# Designing an antibody Fv against a YlxR domain-containing protein

The target is a YlxR domain-containing protein from Actinomycetes, possibly one domain of it. The site spans helices, a short strand and loops, mixing charged and hydrophobic surface.

Target sequence: MRTCVGCRQCRPAAELVRLVADTGVNPPVVVIDHRKTMSGRGAWLHPDPECLGLAVQRKAFVRAFRIGGLTVDSDLLMREIESVATQRGRHKPATEEQVAEDMSTP

Starting Fv: VH: QVQLVQSGAEVKKPGSSVKVSCKASGYTFDRSAISWVRQAPGQGLEWIGGINIYYGTVNYNAKFQGRVTITVDKSTTTAYMELSSLRSEDTAVYFCARGRRYFLSGPMAVWGQGTTVTVSS VL: DIQMTQSPSSLSASVGDRVTITCKASQSVVFLLAWYQQKPGKAPKFLIYAASRLYSGVPDRFSGSGSGTDFTLTISSLQPEDFATYFCQQYLQYPSTFGQGTKLEIK

Predicted structure:
Amino acid sequence: MRTCVGCRQCRPAAELVRLVADTGVNPPVVVIDHRKTMSGRGAWLHPDPECLGLAVQRKAFVRAFRIGGLTVDSDLLMREIESVATQRGRHKPATEEQVAEDMSTP
Amino acid sequence: QVQLVQSGAEVKKPGSSVKVSCKASGYTFDRSAISWVRQAPGQGLEWIGGINIYYGTVNYNAKFQGRVTITVDKSTTTAYMELSSLRSEDTAVYFCARGRRYFLSGPMAVWGQGTTVTVSS
Amino acid sequence: DIQMTQSPSSLSASVGDRVTITCKASQSVVFLLAWYQQKPGKAPKFLIYAASRLYSGVPDRFSGSGSGTDFTLTISSLQPEDFATYFCQQYLQYPSTFGQGTKLEIK
Repeated sequence: MRTCVGCRQCRPAAELVRLVADTGVNPPVVVIDHRKTMSGRGAWLHPDPECLGLAVQRKAFVRAFRIGGLTVDSDLLMREIESVATQRGRHKPATEEQVAEDMSTP
Repeated sequence: QVQLVQSGAEVKKPGSSVKVSCKASGYTFDRSAISWVRQAPGQGLEWIGGINIYYGTVNYNAKFQGRVTITVDKSTTTAYMELSSLRSEDTAVYFCARGRRYFLSGPMAVWGQGTTVTVSS
Repeated sequence: DIQMTQSPSSLSASVGDRVTITCKASQSVVFLLAWYQQKPGKAPKFLIYAASRLYSGVPDRFSGSGSGTDFTLTISSLQPEDFATYFCQQYLQYPSTFGQGTKLEIK
């Protein structure tokens, strides 16, 4: 169970994406940790534009990562989280129930 | 296809109550939200409130707090909005709309056809 | 409550014109802003979410821009079916609020 830094709901980690600061670039940037293998502090977020907007409003990434100069490219992240939501709906094996994680509309 | 079908028009006296139904079909009802919005004649849109169906949590616009109740029946995939202590200024078209799974206020991709409520003496 | 103010309240335009409608929020809504089209006697039709993301099936002559407090809906080349009233909506905080509407009429 993890808490979405946007809506503050506690949900199974499989429903969320992990975000981390990529400190290998300057300035540091928030990226999605698709494989959940990147080191450092993580933040968890529903793959929804609404949760991203709330997290940005609350400065949730700056607080979570405590890294100066951290950048958040909201447009890029929004496209990536929408892609994650679509892929999760398409990549489930045909014999398993399809989870309707399609929250892209709206 | 995704559809929201509302109950028919109502004519009501001041002081009475109205309960509007909104039947959903064509999608997973339990993983969405239903919002209620009204539009008085010649006026803009006003958000009344909404319900997260999975959690059963509701939020109301404070303007209607104490007079509105929003409920769902998961077995019939039907949402309800009941507005009590009706006044003439409650005359409006009432819409239900499908919201996001965790956000009750919008955005709203699918709308019911609207239910006209007329409050007159 | 966050007030949403649209400009203009109405405008007249011809088929083929480029039209711009603005929406101002009384405080930042980040990018949690939607646009709707409504024709008389009909429910609103969803156009744009997250300020700039086009809903599936909406013609690409519609576009949205802005963040914070200032937002714009643009129709690049008006078609006969675009004459309607347009509403913006902030959905960042409860209660969600709508602009008063912009009526787009045929000249």

Every structure and outcome here is computed, and none is measured. H: and L: mark the binder's heavy and light chains, numbered sequentially; unprefixed residues belong to the target. Each mutant is built from and compared with the reference, the best design so far.

## H:Tyr55→Phe, H:Phe103→Tyr, H:Pro107→Lys

Problem: What happens to affinity when these mutations are introduced?

Solution: Predicted affinity falls. In the reference, H:Tyr55 hydrogen-bonds to Arg11, H:Phe103 rests against Glu50, Cys51 and Leu54, and H:Pro107 grazes Glu50. The mutant cannot be placed reliably, so the cause is unclear.

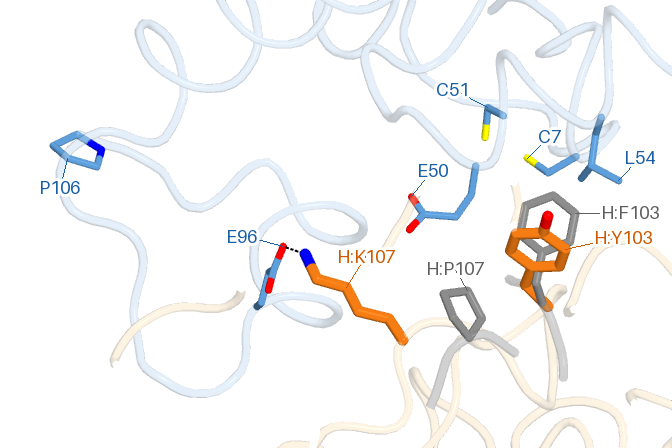
H:Phe103→Tyr and H:Pro107→Lys near Glu50, Cys51 and Leu54, with old side chains gray, new ones orange and target residues blue. Here and below, any dashes link polar atoms that lie close in one sampled model; the description keeps to bonds found in a majority of the models.

## H:Tyr102→Gly, L:Phe31→Trp

Problem: What outcome would you anticipate from this pair?

Solution: A predicted improvement, making this the reference. In a shifted pose, L:Trp31 keeps phenylalanine's contacts with Leu52, Gly53, Ser74 and Met78, reaches Val56 and hydrogen-bonds to the Pro49 backbone. Its larger ring and NH donor may outweigh losing H:Tyr102's contacts with Glu15 and His46.

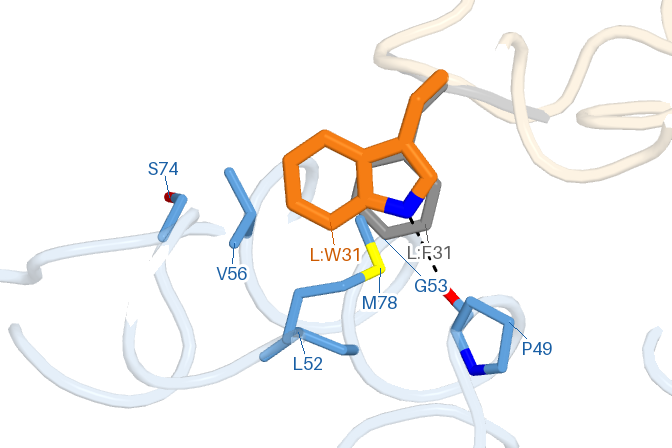
L:Phe31→Trp near Pro49, Leu52 and Met78, with the old binder laid onto the new pose.

## H:Tyr55→Phe, H:Gly102→Asn, L:Leu32→Val, L:Leu92→Phe

Problem: Do these mutations impair binding?

Solution: Yes, predicted binding is severely impaired. The heavy-chain positions have only marginal contacts in the reference, whereas L:Leu32 meets Glu50 and Leu54, and L:Leu92 meets Gln57. Reshaping these leucines may spoil the fit, but no dependable pose shows it.

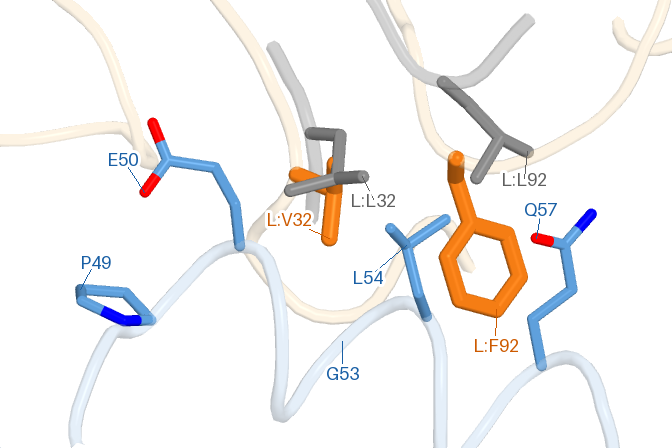
L:Leu92→Phe and L:Leu32→Val near Glu50, Leu54 and Gln57.

## H:Asn59→Arg, H:Arg101→Gly, L:Ala50→Lys, L:Arg53→Gln

Problem: Determine whether binding rises after these mutations.

Solution: No, it is predicted to fall sharply. The mutations remove the arginines paired with Asp48 and Glu82, replace H:Asn59, which hydrogen-bonds to Asp102 and Ser104, and put lysine where alanine meets Pro49. Any could matter; the mutant's placement is uncertain.

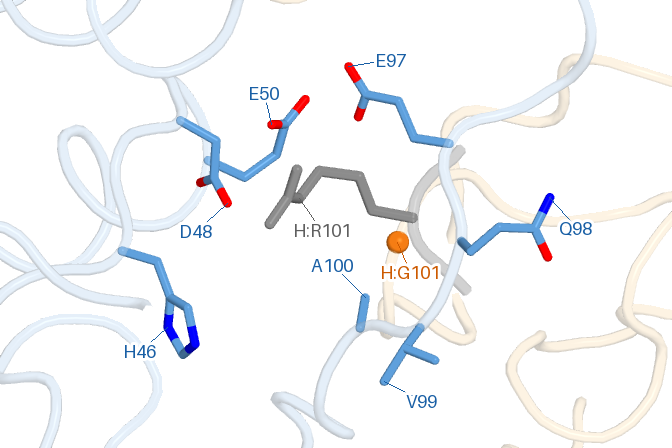
H:Arg101→Gly near Asp48 and Glu97, with the mutant laid onto the reference pose.

## H:Gly102→Tyr, L:Arg53→His, L:Tyr55→His, L:Tyr91→Thr

Problem: Rate this set: helps, hurts, or neutral?

Solution: It helps predicted binding greatly and becomes the reference. The pose moves, and the restored H:Tyr102 lies against Gln9 and Asp102. L:His53 trades a salt bridge to Glu82 for a hydrogen bond and adds contact with Pro49. L:Thr91 gives up a hydrogen bond to Glu50, while L:55 has no stable contact before or after. Added packing may explain the gain, but no mutation is isolated.

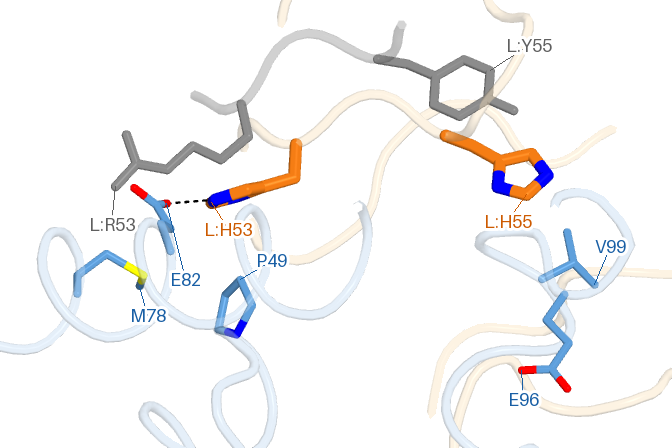
L:Arg53→His and L:Tyr55→His with Pro49, Met78 and Glu82.

## H:Arg31→Asp, H:Gly99→Tyr, L:Tyr94→Leu

Problem: What happens to affinity with these mutations?

Solution: Predicted affinity rises, and all three are carried forward. H:Arg31 sits near the likewise positive Arg11, whereas aspartate forms a salt bridge with it. The other positions lack stable contacts before and after, so relieved repulsion is a plausible, unproven cause.

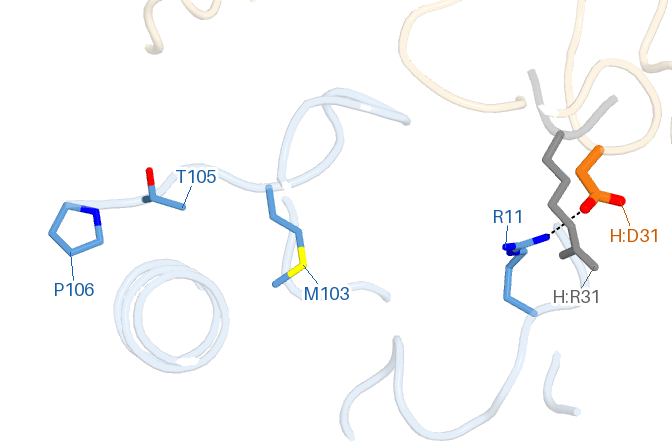
H:Arg31→Asp beside Arg11.

## H:Tyr54→Phe, H:Tyr55→Leu, H:Arg101→Glu

Problem: If you tried these, what would you anticipate?

Solution: A large predicted decline. H:Arg101 pairs with Asp48; glutamate instead brings negative charge near Asp48 and Glu50, probably repelling them, despite a new hydrogen bond to His91. H:Phe54 settles against Gln9, while H:Leu55 loses tyrosine's bonds to the Arg8 and Cys10 backbone.

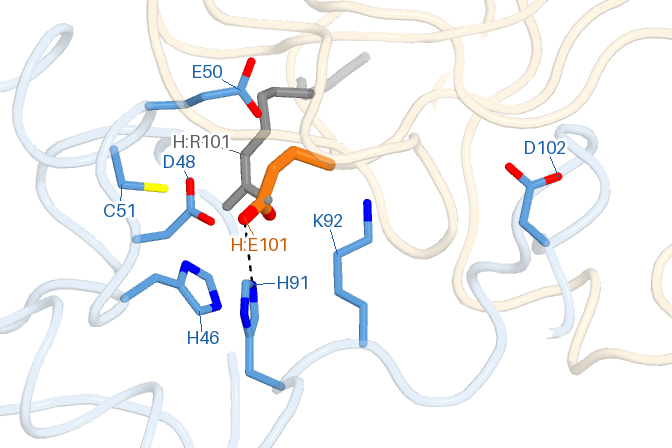
H:Arg101→Glu near Asp48, Glu50 and His91.

## H:Asn52→Ile, H:Arg101→Gly, H:Tyr102→Pro

Problem: Does this combination impair binding?

Solution: Yes, modelled binding suffers badly. All three positions disengage as the pose changes, losing H:Asn52's hydrogen bond to Gln9, H:Arg101's salt bridge to Asp48 and H:Tyr102's packing against Gln9 and Arg11. The replacements lack the polar groups and reach those contacts probably need.

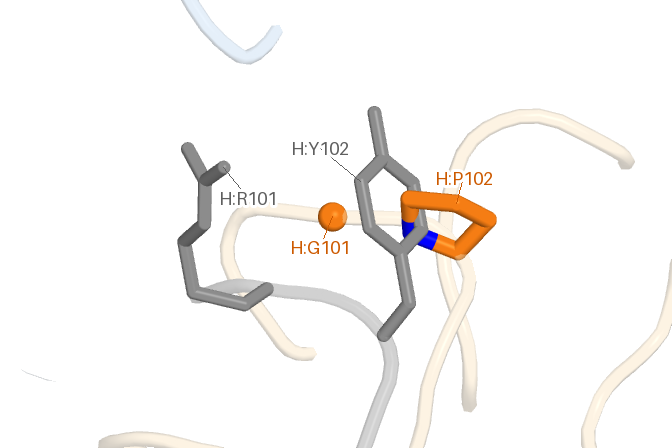
H:Arg101→Gly and H:Tyr102→Pro, with the old binder laid onto the new pose and no target residue close enough to draw.

## L:Trp31→Tyr, L:His53→Arg

Problem: Determine whether this pair raises binding.

Solution: No, predicted binding falls. L:Tyr31 hydrogen-bonds to the Pro49 and Gly53 backbone but loses Leu52 and Ser74, suggesting its smaller ring fills this patch less well. L:Arg53 regains the Glu82 salt bridge but leaves Pro49, and H:Arg101 loses its bridge to Asp48.

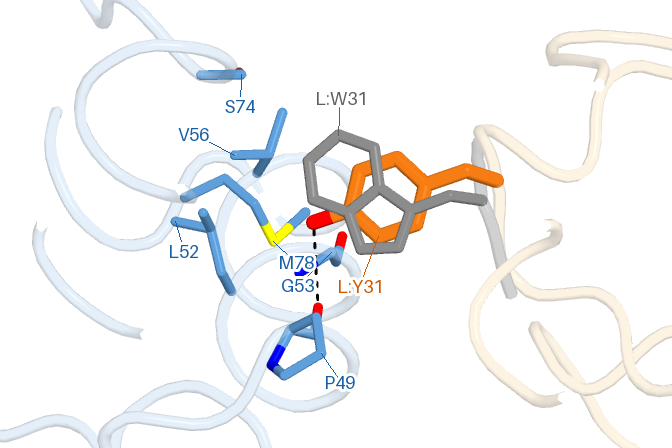
L:Trp31→Tyr near Pro49, Gly53 and Met78.

## L:Trp31→Phe, L:His53→Arg, L:His55→Tyr, L:Thr91→Tyr

Problem: Rate these reversions: helps, hurts, or neutral?

Solution: They hurt predicted binding greatly. L:Phe31 cannot donate tryptophan's hydrogen bond to Pro49, and the altered pose breaks heavy-chain bonds to Arg8, Gln9 and Arg11. L:Arg53 pairing with Glu82, L:Tyr55 bonding to the Val99 backbone and L:Tyr91 meeting Glu50 apparently fail to compensate.

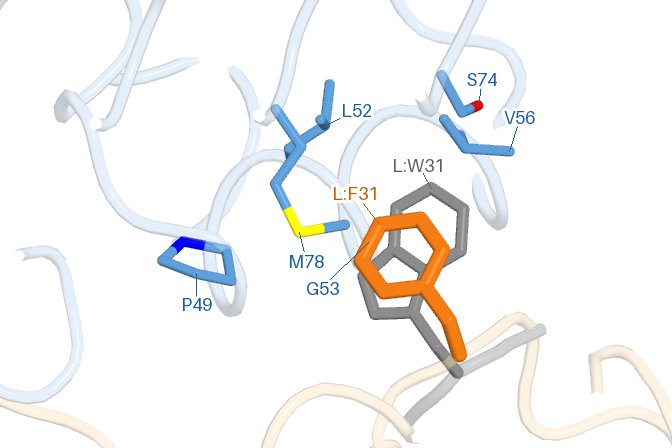
L:Trp31→Phe near Pro49, Leu52 and Met78.

## H:Asn52→Phe, H:Arg98→Ile

Problem: What happens to affinity when this pair is introduced?

Solution: Computed affinity falls. Phenylalanine cannot keep asparagine's hydrogen bond to Gln9, and neighboring bonds to Arg8 and Arg11 disappear as the binder moves. H:Ile98 exchanges glancing contacts with Val99 and Glu101 for packing against Thr95, seemingly too little in return.

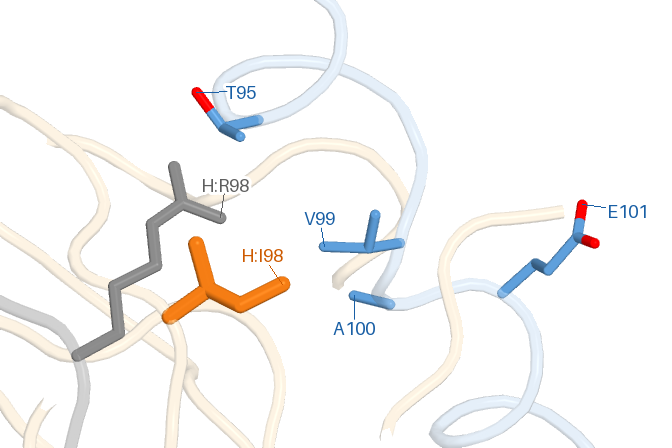
H:Arg98→Ile near Thr95, Val99 and Glu101.

## H:Tyr27→Asp, H:Phe103→Ser, L:Tyr49→Lys

Problem: What outcome would you anticipate here?

Solution: A steep predicted decline. H:Ser103 loses the ring that covers Glu50 and Leu54, and L:Lys49 swaps packing against Pro49 and Glu50 for an Asp48 salt bridge. H:Asp27 drops a faint Val99 contact. An extra charge pair seems a poor substitute for aromatic packing.

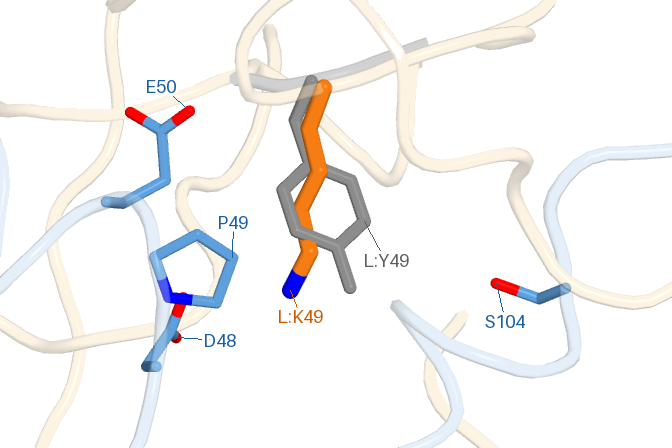
L:Tyr49→Lys near Asp48, Pro49 and Glu50.

## H:Arg100→Ser, H:Phe103→Leu, H:Pro107→Tyr

Problem: Do these CDR-H3 mutations impair binding?

Solution: Yes, predicted binding is much weaker. Serine loses H:Arg100's salt bridges to Asp48 and Glu50, a likely contributor. In the shifted pose, H:Leu103 meets Cys7 instead of Glu50 and Leu54, while H:Tyr107 retains proline's contact with Glu50.

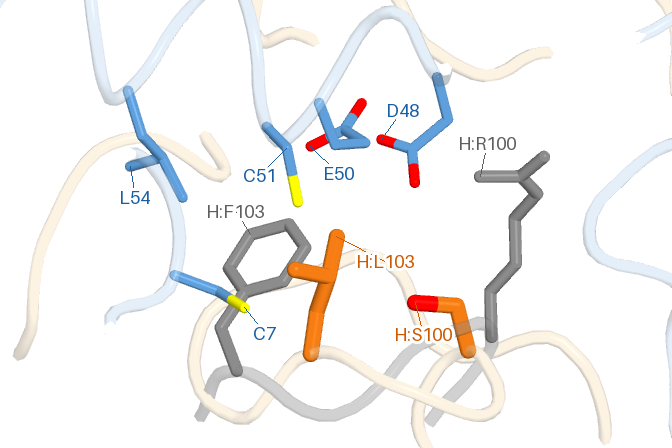
H:Phe103→Leu and H:Arg100→Ser near Asp48, Glu50 and Leu54, with the old binder laid onto the new pose.

## H:Phe103→Leu, L:His55→Leu

Problem: Determine whether binding rises with these leucines.

Solution: No, modelled binding falls. H:Leu103 keeps Leu54 and gains Cys7 but leaves Glu50, and L:Leu55 loses a marginal Glu101 contact. Bonds to Arg8, Gln9 and Arg11 also break as the pose moves. Ring shape at H:103 may matter beyond hydrophobicity.

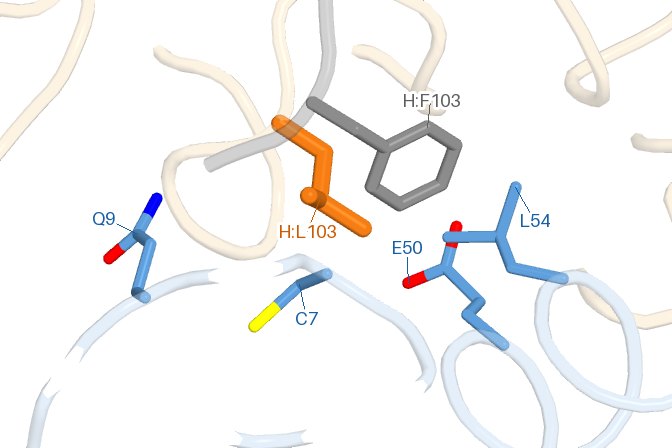
H:Phe103→Leu near Cys7, Glu50 and Leu54.

## H:Arg101→Lys, H:Tyr102→Gly, L:Trp31→His, L:His53→Tyr

Problem: Rate this combination: helps, hurts, or neutral?

Solution: It hurts predicted binding severely. H:Lys101 touches Asp48 without arginine's salt bridge, and H:Gly102 loses packing against Gln9 and Arg11. L:His31 keeps the Pro49 hydrogen bond but leaves Leu52, Gly53 and Ser74. L:Tyr53 preserves histidine's contacts, so the other three look likelier causes.

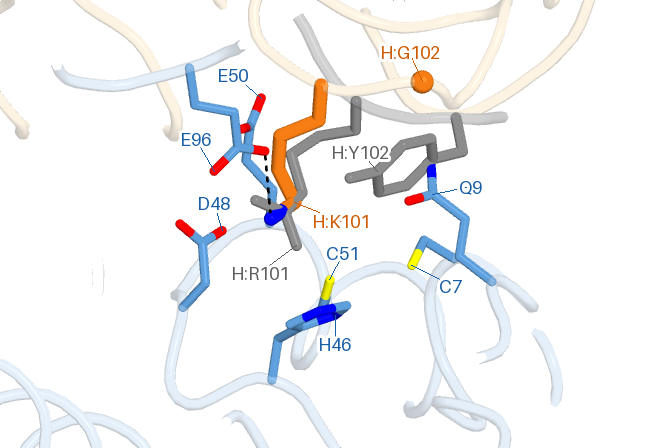
H:Arg101→Lys and H:Tyr102→Gly near Gln9, Asp48 and Cys51.

## H:Tyr54→Leu, H:Tyr55→Gly

Problem: What happens to affinity when these tyrosines are replaced?

Solution: Predicted affinity holds about steady, and the reference stays. H:Gly55 loses the backbone bonds to Arg8 and Cys10, and H:Asp31 loses its Arg11 salt bridge. H:Leu54 fits against Gln9 and Arg11, where tyrosine only skims the surface, which may compensate.

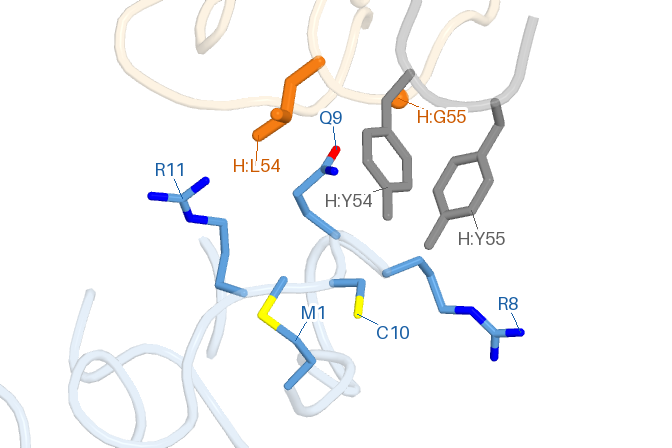
H:Tyr54→Leu and H:Tyr55→Gly near Arg8, Gln9, Cys10 and Arg11.

## What this target wants from a binder

The best design carries H:Arg31→Asp, H:Gly99→Tyr, L:Phe31→Trp, L:Arg53→His, L:Tyr55→His, L:Tyr91→Thr and L:Tyr94→Leu. It is predicted to bind far better than the start, with a confidently modelled interface.

Final Fv: VH: QVQLVQSGAEVKKPGSSVKVSCKASGYTFDDSAISWVRQAPGQGLEWIGGINIYYGTVNYNAKFQGRVTITVDKSTTTAYMELSSLRSEDTAVYFCARYRRYFLSGPMAVWGQGTTVTVSS VL: DIQMTQSPSSLSASVGDRVTITCKASQSVVWLLAWYQQKPGKAPKFLIYAASHLHSGVPDRFSGSGSGTDFTLTISSLQPEDFATYFCQQTLQLPSTFGQGTKLEIK

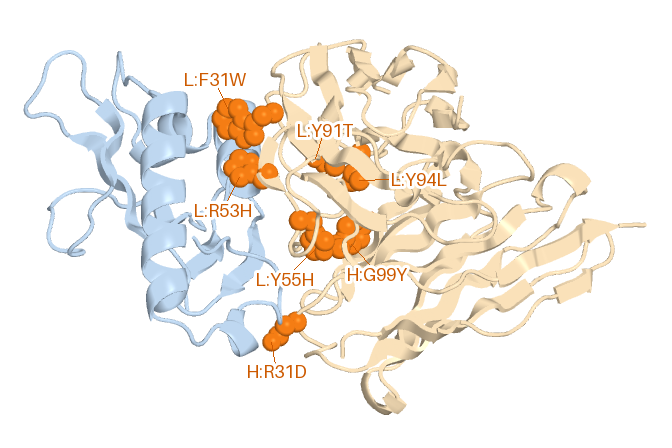
The final complex, with the target pale blue, the binder pale orange and side chains that differ from the start as orange spheres.

Because mutations come in groups, individual preferences remain inferences. The predictions favor arginines at H:100 and H:101 facing Asp48 and Glu50, surrounded by aromatic packing. L:Trp31 covers Leu52, Gly53, Ser74 and Met78 while bonding to the Pro49 backbone; H:Phe103 covers Glu50 and Leu54; and L:Tyr49 and L:His53 meet Pro49, the histidine also bonding to Glu82.

Along the strand, they favor H:Asn52 and H:Tyr102 at Gln9, and aspartate over arginine at H:31 near Arg11, although that salt bridge and H:Tyr55's hydrogen bonds appear replaceable. They disfavor negative charge beside Asp48 and Glu50, smaller side chains at L:31 or H:103, and hydrophobic replacements for H:Asn52.